Client: The target is an endonuclease domain-containing protein from Arthrobacter.

Target sequence: MDRGAESLLETLARTYFRQAGITVEPQVYIDGVGYVDLLVEGRLIVELDGRHHGSWAQIKKDQRRNNVSVVRGYAVLRYHYDDVVHRPAQMVAEVLAVLARRPSA

Starting binder: SRRRRRRRRRLLREAYRYLDRGPERVSVERLLDLAQRAMEFYQEILENLDSPDVDEDMEDFREMSDIIDELMERKMAQ

Backbone model:
Amino acid sequence: MDRGAESLLETLARTYFRQAGITVEPQVYIDGVGYVDLLVEGRLIVELDGRHHGSWAQIKKDQRRNNVSVVRGYAVLRYHYDDVVHRPAQMVAEVLAVLARRPSA
Amino acid sequence: SRRRRRRRRRLLREAYRYLDRGPERVSVERLLDLAQRAMEFYQEILENLDSPDVDEDMEDFREMSDIIDELMERKMAQ
């Protein structure tokens, strides 16, 4: 995916979250996980995938990363280009639903 | 195509108009709408990778993307 498209997709998602009153930090380093696209209220990782799906190695890497994140106590949601551009209200609603649950103790 | 070039020029001019006005004079709603249309244009580039215009289209997309990101960052910082 082009760098401009990745940046703009992140800007869209972050802006939609902020308009809904959701606190979000871009490009956060999480020990054991690496850099995540968005960290929502310190406990929900949101990954934005604008890539045309084409690599088995990338799919498996994404799965492993998701598992490590969950083991370390984070909720994880992953959104594709279409989710952000064409269905932002659904994305926001799902994030709000996750945030409405109490964090795992 | 000639329609794609015209759309590209219109989008980029709109982005520069907003940049010239500054973030205080452009609503978040208008910036989100422009961003959505820029992403739709990006999809059209990807669907026409054999076009002789691809490199020019992609450069203009990156330019409008940079402008939108800048404006949104400044607007959210106020």

Consultant: All structures and binding effects here are computed predictions, not laboratory measurements.

Client: Can you tell me whether Tyr42Arg/Ser65Ala damages the interface?

Consultant: Yes, predicted binding suffers, so the starting design remains the current lead. In binder helix 2, Tyr42 lies against target Met1, Asp2 and Ala5 and hydrogen-bonds to Asp2's backbone. Arginine trades that bond and the Met1 contact for a salt bridge to Asp2, while binder Arg62 loses its own, so the two arginines may compete. In helix 3, Ala65 gives up serine's hydrogen bond to target Gly4.

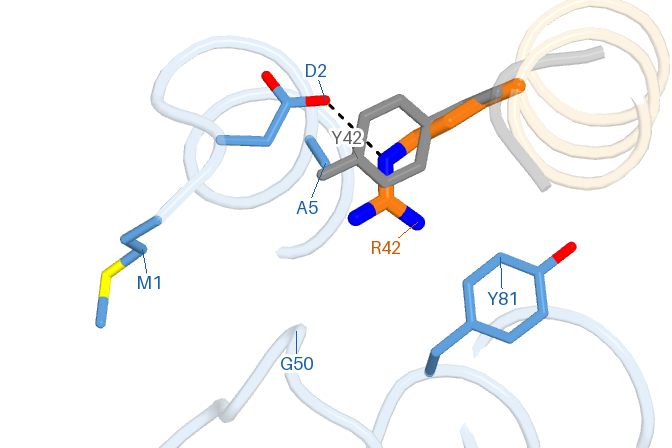
Tyr42Arg near target Met1, Asp2 and Ala5, with the old side chain gray, the new one orange and target residues blue. Throughout, dashed lines are the polar contacts of just the one model drawn; the description keeps to bonds found in a majority of the models.

Client: Would Val28Tyr/Asp69Tyr be a gain or a loss for binding?

Consultant: A predicted loss, so neither is kept. Binder Val28, in helix 2, touches target Gln19; tyrosine instead reaches Thr15 and hydrogen-bonds to Arg18. In binder helix 3, Asp69 hydrogen-bonds to target Ser7 and Thr11, whereas Tyr69 only grazes that surface, perhaps because the ring fits poorly.

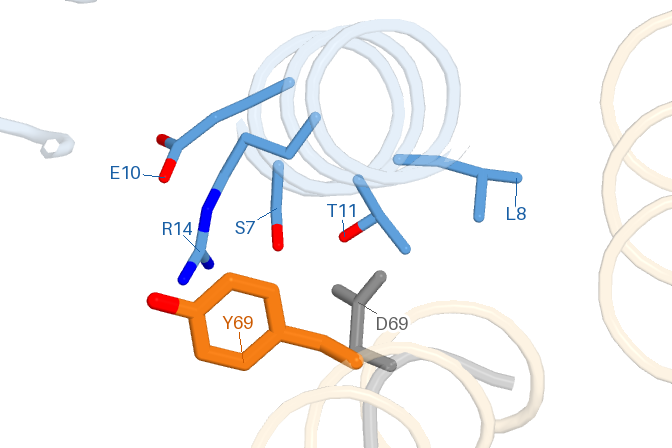
Asp69Tyr beside target Ser7, Glu10, Thr11 and Arg14.

Client: Does Met76Leu reduce the binder's affinity?

Consultant: No, predicted affinity seems steady, and the current lead keeps methionine. Near the end of binder helix 3, both residues rest against target Arg18 and share a backbone hydrogen bond with it, so the two nonpolar side chains look interchangeable.

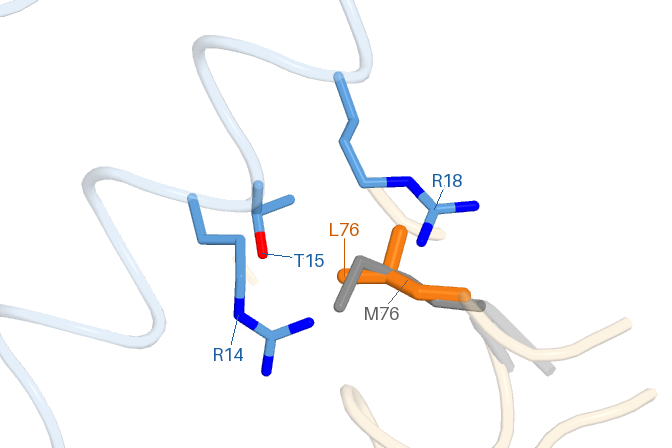
Met76Leu with target Arg14, Thr15 and Arg18.

Client: If we swap in Leu46Glu/Asp69Ile, does the binder hold on any differently?

Consultant: Yes, it is predicted to hold on better, and this mutant becomes the current lead. Binder Ile69 replaces aspartate's hydrogen bonds with packing against target Ser7, Leu8 and Thr11, plausibly extending the hydrophobic patch around Leu8. In binder helix 2, Leu46 has no lasting target contact, while glutamate just brushes target Arg51. Either mutation could contribute.

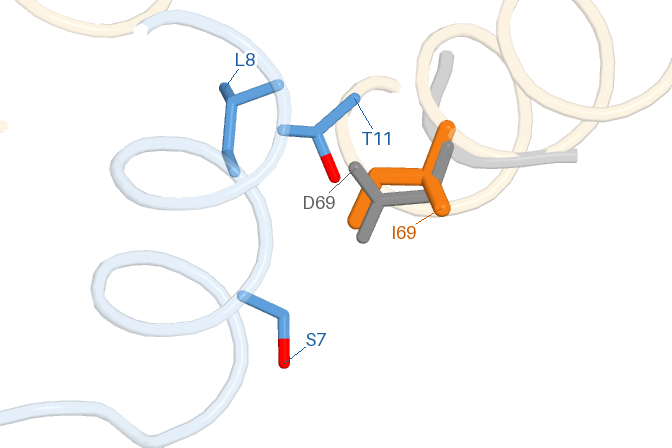
Asp69Ile with target Ser7, Leu8 and Thr11.

Client: Glu29Ala/Met39Pro/Ile69Leu: keep or toss, binding-wise?

Consultant: Toss; predicted binding worsens sharply, and no reliable complex emerges. In the current lead, binder Glu29 hydrogen-bonds to target Gln19, Ile69 covers target Leu8, and Met39 nestles among target Leu8, Leu9, Tyr81 and Val85. Proline is my main suspect, since it would remove that anchor and disrupt helix 2, but it isn't tested alone.

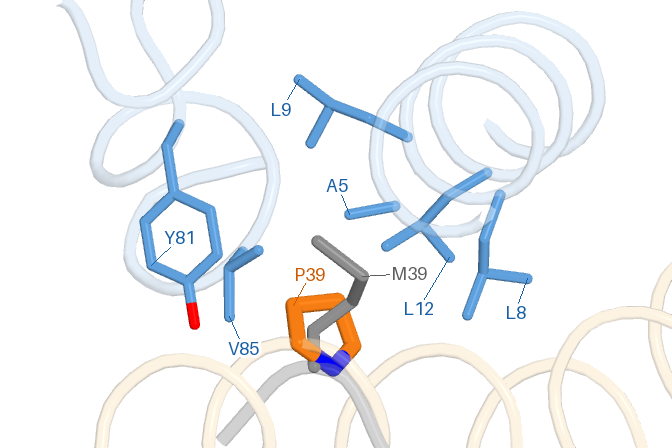
Met39Pro overlaid on the current lead's pose, among target Leu8, Leu9, Tyr81 and Val85.

Client: Does Ala35Gly harm the interface?

Consultant: No, it likely benefits binding, and it joins the current lead. Both residues, in binder helix 2, only skim target Leu8 and Leu12, so the contacts don't explain the gain. Glycine usually destabilizes a helix, but losing the methyl group may ease a tight fit.

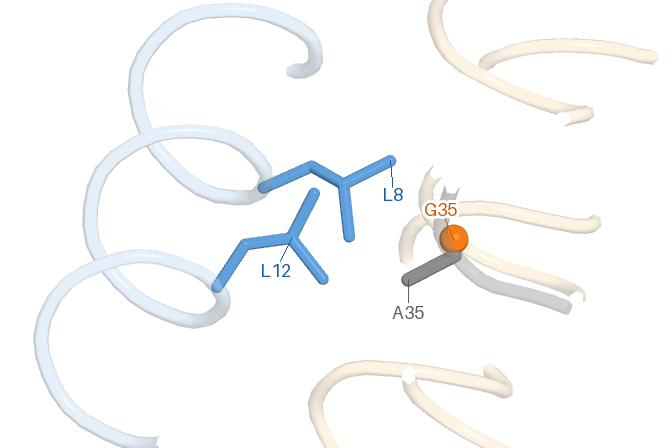
Ala35Gly facing target Leu8 and Leu12.

Client: Would Gly35Trp/Arg62Lys/Met76Asp be a gain or a loss?

Consultant: A large predicted loss, with no dependable binding arrangement, so all are dropped. Tryptophan may crowd target Leu8 and Leu12 where glycine leaves room. Binder Lys62 retains the charge that pairs with target Asp2, while Asp76 replaces the methionine lying against target Arg18. Bulk at 35 is the likeliest cause, though unproven.

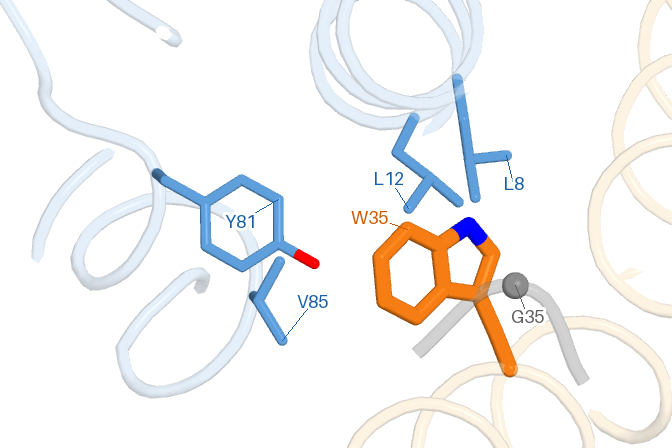
Gly35Trp with target Leu8, Leu12, Tyr81 and Val85.

Client: Does Gln36Asp/Arg62Trp lower affinity?

Consultant: Yes, modelled affinity decreases, and the current lead stands. Binder Gln36 hydrogen-bonds to the backbone of target Val85; aspartate, lacking an amide donor, bonds to target Tyr16 instead. Binder Trp62 still touches and hydrogen-bonds to target Asp2 but cannot form arginine's salt bridge. Binder Met39 also loses its backbone bond to target Tyr81.

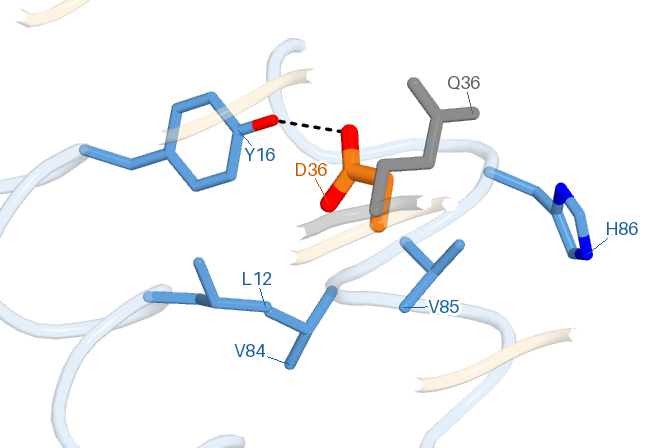
Gln36Asp near target Tyr16 and Val85.

Client: With Gln43Ala/Glu47Asp/Ser65Ala, does the binder's grip change?

Consultant: Yes, the predicted grip improves, making this the current lead. Binder Gln43 leans on target Tyr81, whereas alanine meets target Arg51. Binder Asp47 forms a salt bridge to Arg51 that Glu47 lacks, and Glu46 now forms one too; the smaller residue at 43 may let the arginine approach. Binder Ala65 stays against target Leu8 but loses the bond to Gly4. Its presence in this gain suggests that Arg42 drove the first mutant's loss.

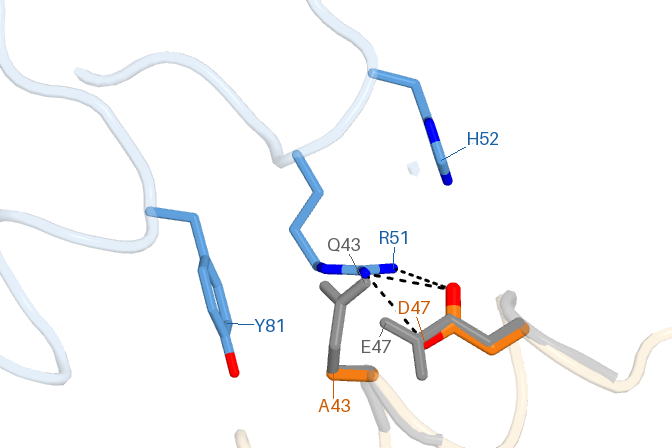
Gln43Ala/Glu47Asp with target Arg51, His52 and Tyr81.

Client: Gly35Leu/Ala43Gln/Glu73Gln: keep or toss?

Consultant: Toss; computed binding is much worse. Binder Leu35 presses on target Leu8 and Leu12, and Gln43 adds hydrogen bonds to target Arg51 and Tyr81. However, binder Glu46 loses its salt bridge to Arg51, and neutral Gln73 gives up glutamate's bridge to target Arg14. Crowding and lost charge pairs may outweigh the new contacts.

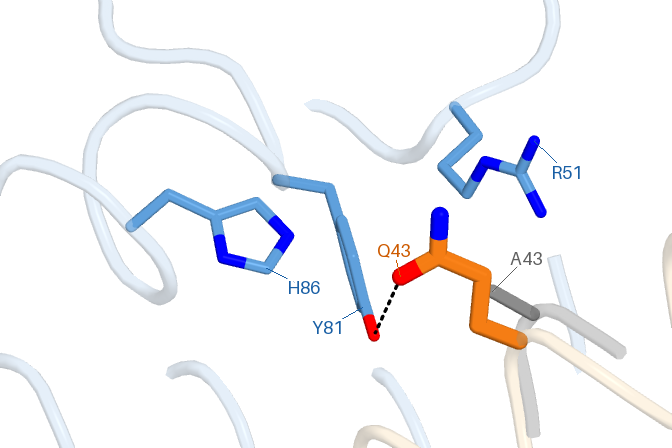
Ala43Gln beside target Arg51 and Tyr81.

Client: Can you tell me whether Gly35Phe alone damages the interface?

Consultant: Yes, predicted binding suffers badly, so glycine stays. The ring contacts target Leu8, Thr11 and Leu12, far more than glycine does, yet binder Met39 slips off target Ala5. I infer that bulk here wedges the helices apart, which also fits the tryptophan and leucine mutants and glycine's advantage over alanine.

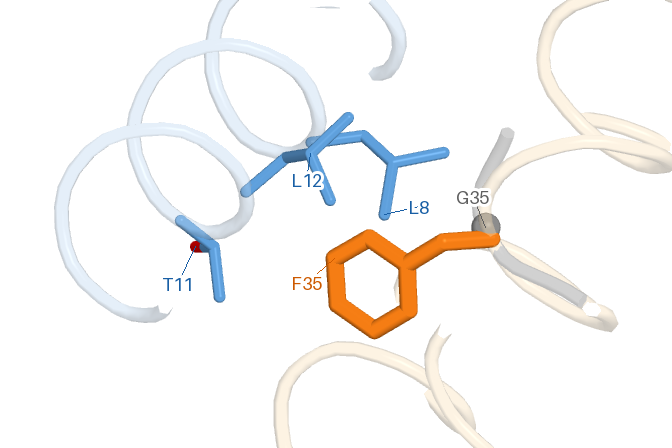
Gly35Phe against target Leu8, Thr11 and Leu12.

Client: Is Leu32Asn/Glu40Gln/Glu46Leu a gain or a loss?

Consultant: A loss in the predictions, so it is set aside. Binder Leu32 covers target Leu12, Thr15 and Tyr16. Asparagine stays against Leu12 and Tyr16 and hydrogen-bonds to Thr15 and Gln19, but a polar amide probably suits this greasy patch less. Binder Gln40 makes closer contact with target His86, while Leu46 forfeits the salt bridge to target Arg51.

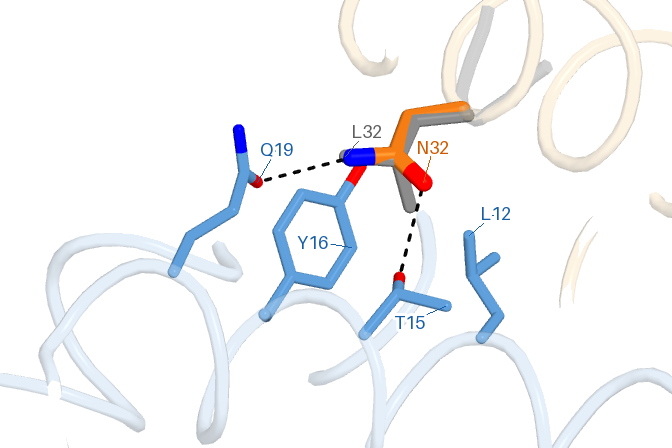
Leu32Asn with target Leu12, Thr15, Tyr16 and Gln19.

Client: Does Ala38Arg/Glu46Arg reduce affinity?

Consultant: Yes, predicted affinity falls steeply and the docking becomes uncertain, so neither is kept. Binder Arg46 would turn an attraction to target Arg51 into repulsion. Binder Ala38 lies just within reach of target Leu8, a hydrophobic spot that a long, charged side chain probably suits poorly.

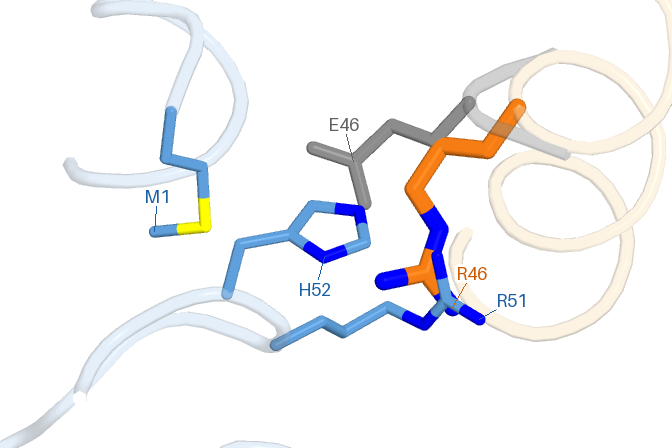
Glu46Arg superimposed on the current lead's pose, near target Met1, Arg51 and His52.

Client: If we swap in Val28Phe, does the binder hold on differently?

Consultant: Not really; the prediction is about the same, so valine stays. The ring keeps the contact with target Gln19 and adds Thr15, which binder Met72 leaves for target Leu12. This edge seems to tolerate an aromatic, hinting that Tyr69 was the problem in the double tyrosine mutant.

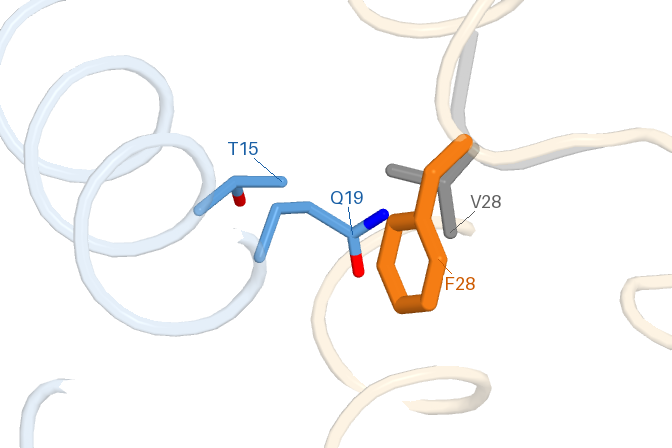
Val28Phe beside target Thr15 and Gln19.

Client: Leu32Lys/Gln36Glu/Ala65Leu: keep or toss?

Consultant: Toss; modelled binding worsens greatly. Binder Lys32 hydrogen-bonds to target Gln19 but abandons Leu12. Binder Glu36, like aspartate earlier, swaps the target's Val85 backbone for Tyr16. Binder Leu65 reaches target Gly4 as well as Leu8, and its bulk may push neighbors away: binder Phe61 loses Gly4, and Tyr42 loses target Met1 and its bond to Asp2.

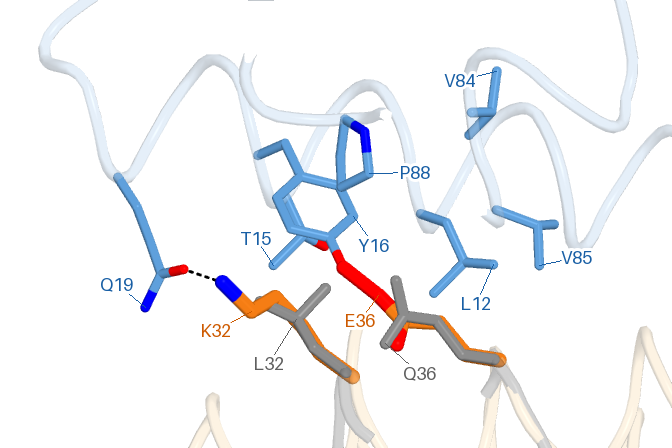
Leu32Lys/Gln36Glu with target Leu12, Tyr16, Gln19 and Val85.

Client: Does Arg62Lys by itself damage the interface?

Consultant: No, binding likely holds, though the current lead keeps arginine. Lysine preserves the salt bridge to target Asp2 with less packing, so positive charge seems to be what counts. It is therefore an unlikely cause of the Gly35Trp/Arg62Lys/Met76Asp loss.

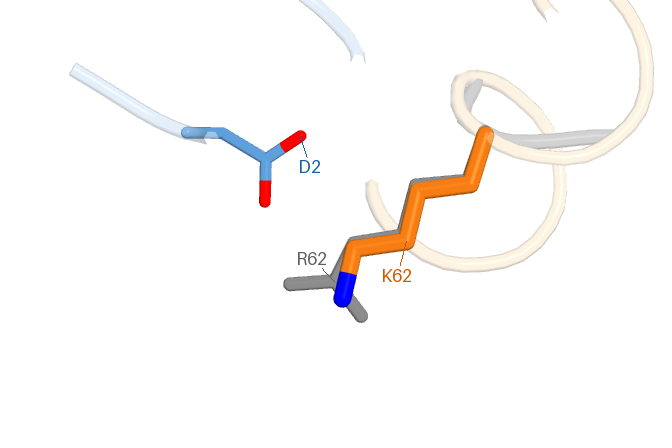
Arg62Lys with target Asp2.

Client: Would Tyr42Leu/Met58His/Ile69Phe be a gain or a loss?

Consultant: A large predicted loss, so the current lead is unchanged. Binder Leu42 retains target Ala5 but loses Met1 and Asp2, and His58 hardly reaches Asp2, which methionine rests against. Binder Phe69 keeps target Thr11 but loses Ser7 and Leu8. All three shed contacts, so the blame can't be divided.

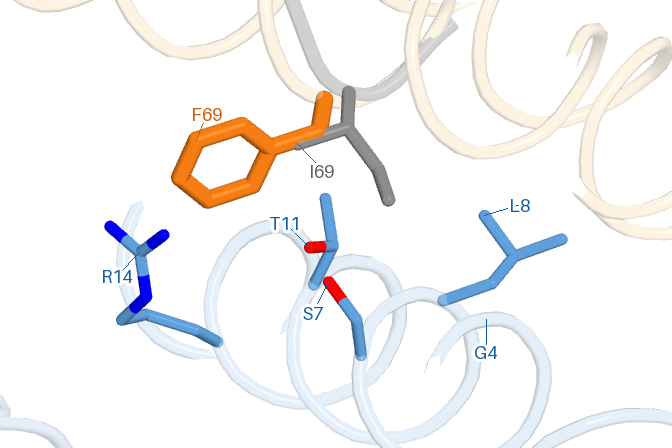
Ile69Phe near target Ser7, Leu8 and Thr11.

Client: Which design comes out best overall?

Consultant: The one carrying Ala35Gly/Gln43Ala/Leu46Glu/Glu47Asp/Ser65Ala/Asp69Ile. It is predicted to bind far better than the start, with a confidently modelled interface.

Final binder: SRRRRRRRRRLLREAYRYLDRGPERVSVERLLDLGQRAMEFYAEIEDNLDSPDVDEDMEDFREMADIIIELMERKMAQ

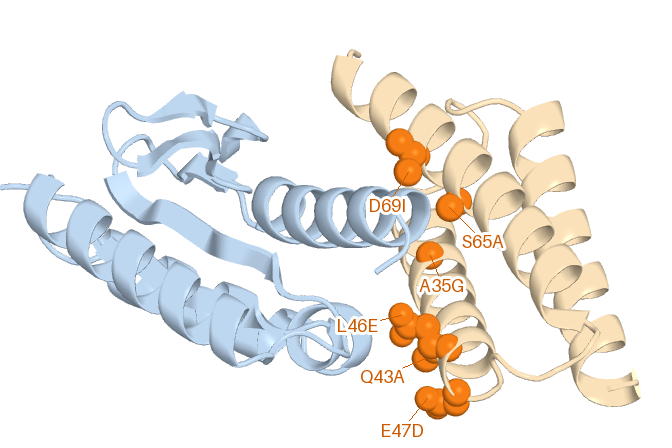
The final complex, with the target pale blue, the binder pale orange and side chains that differ from the start as orange spheres.

Client: What does this target want from a binder?

Consultant: The predictions favor a close hydrophobic fit along the target helix bearing Leu8 and Leu12, supplied by binder Leu32, Met39, Phe61, Ile68, Ile69 and Met72. They favor glycine at binder position 35, most clearly, and small residues at 43 and 65.

Around that core, they favor binder Tyr42 and a positive residue at 62 for target Asp2, acids at 46 and 47 for target Arg51, Glu73 for target Arg14, and Gln36 for the backbone of target Val85. Binder positions 28 and 76 tolerate other nonpolar residues.

Above all, they argue against bulk at binder position 35. With less certainty, since these mutations come in combinations, they also disfavor proline at 39, aromatics at 69, polar residues at 32, acids at 36 and arginine at 38, 42 or 46.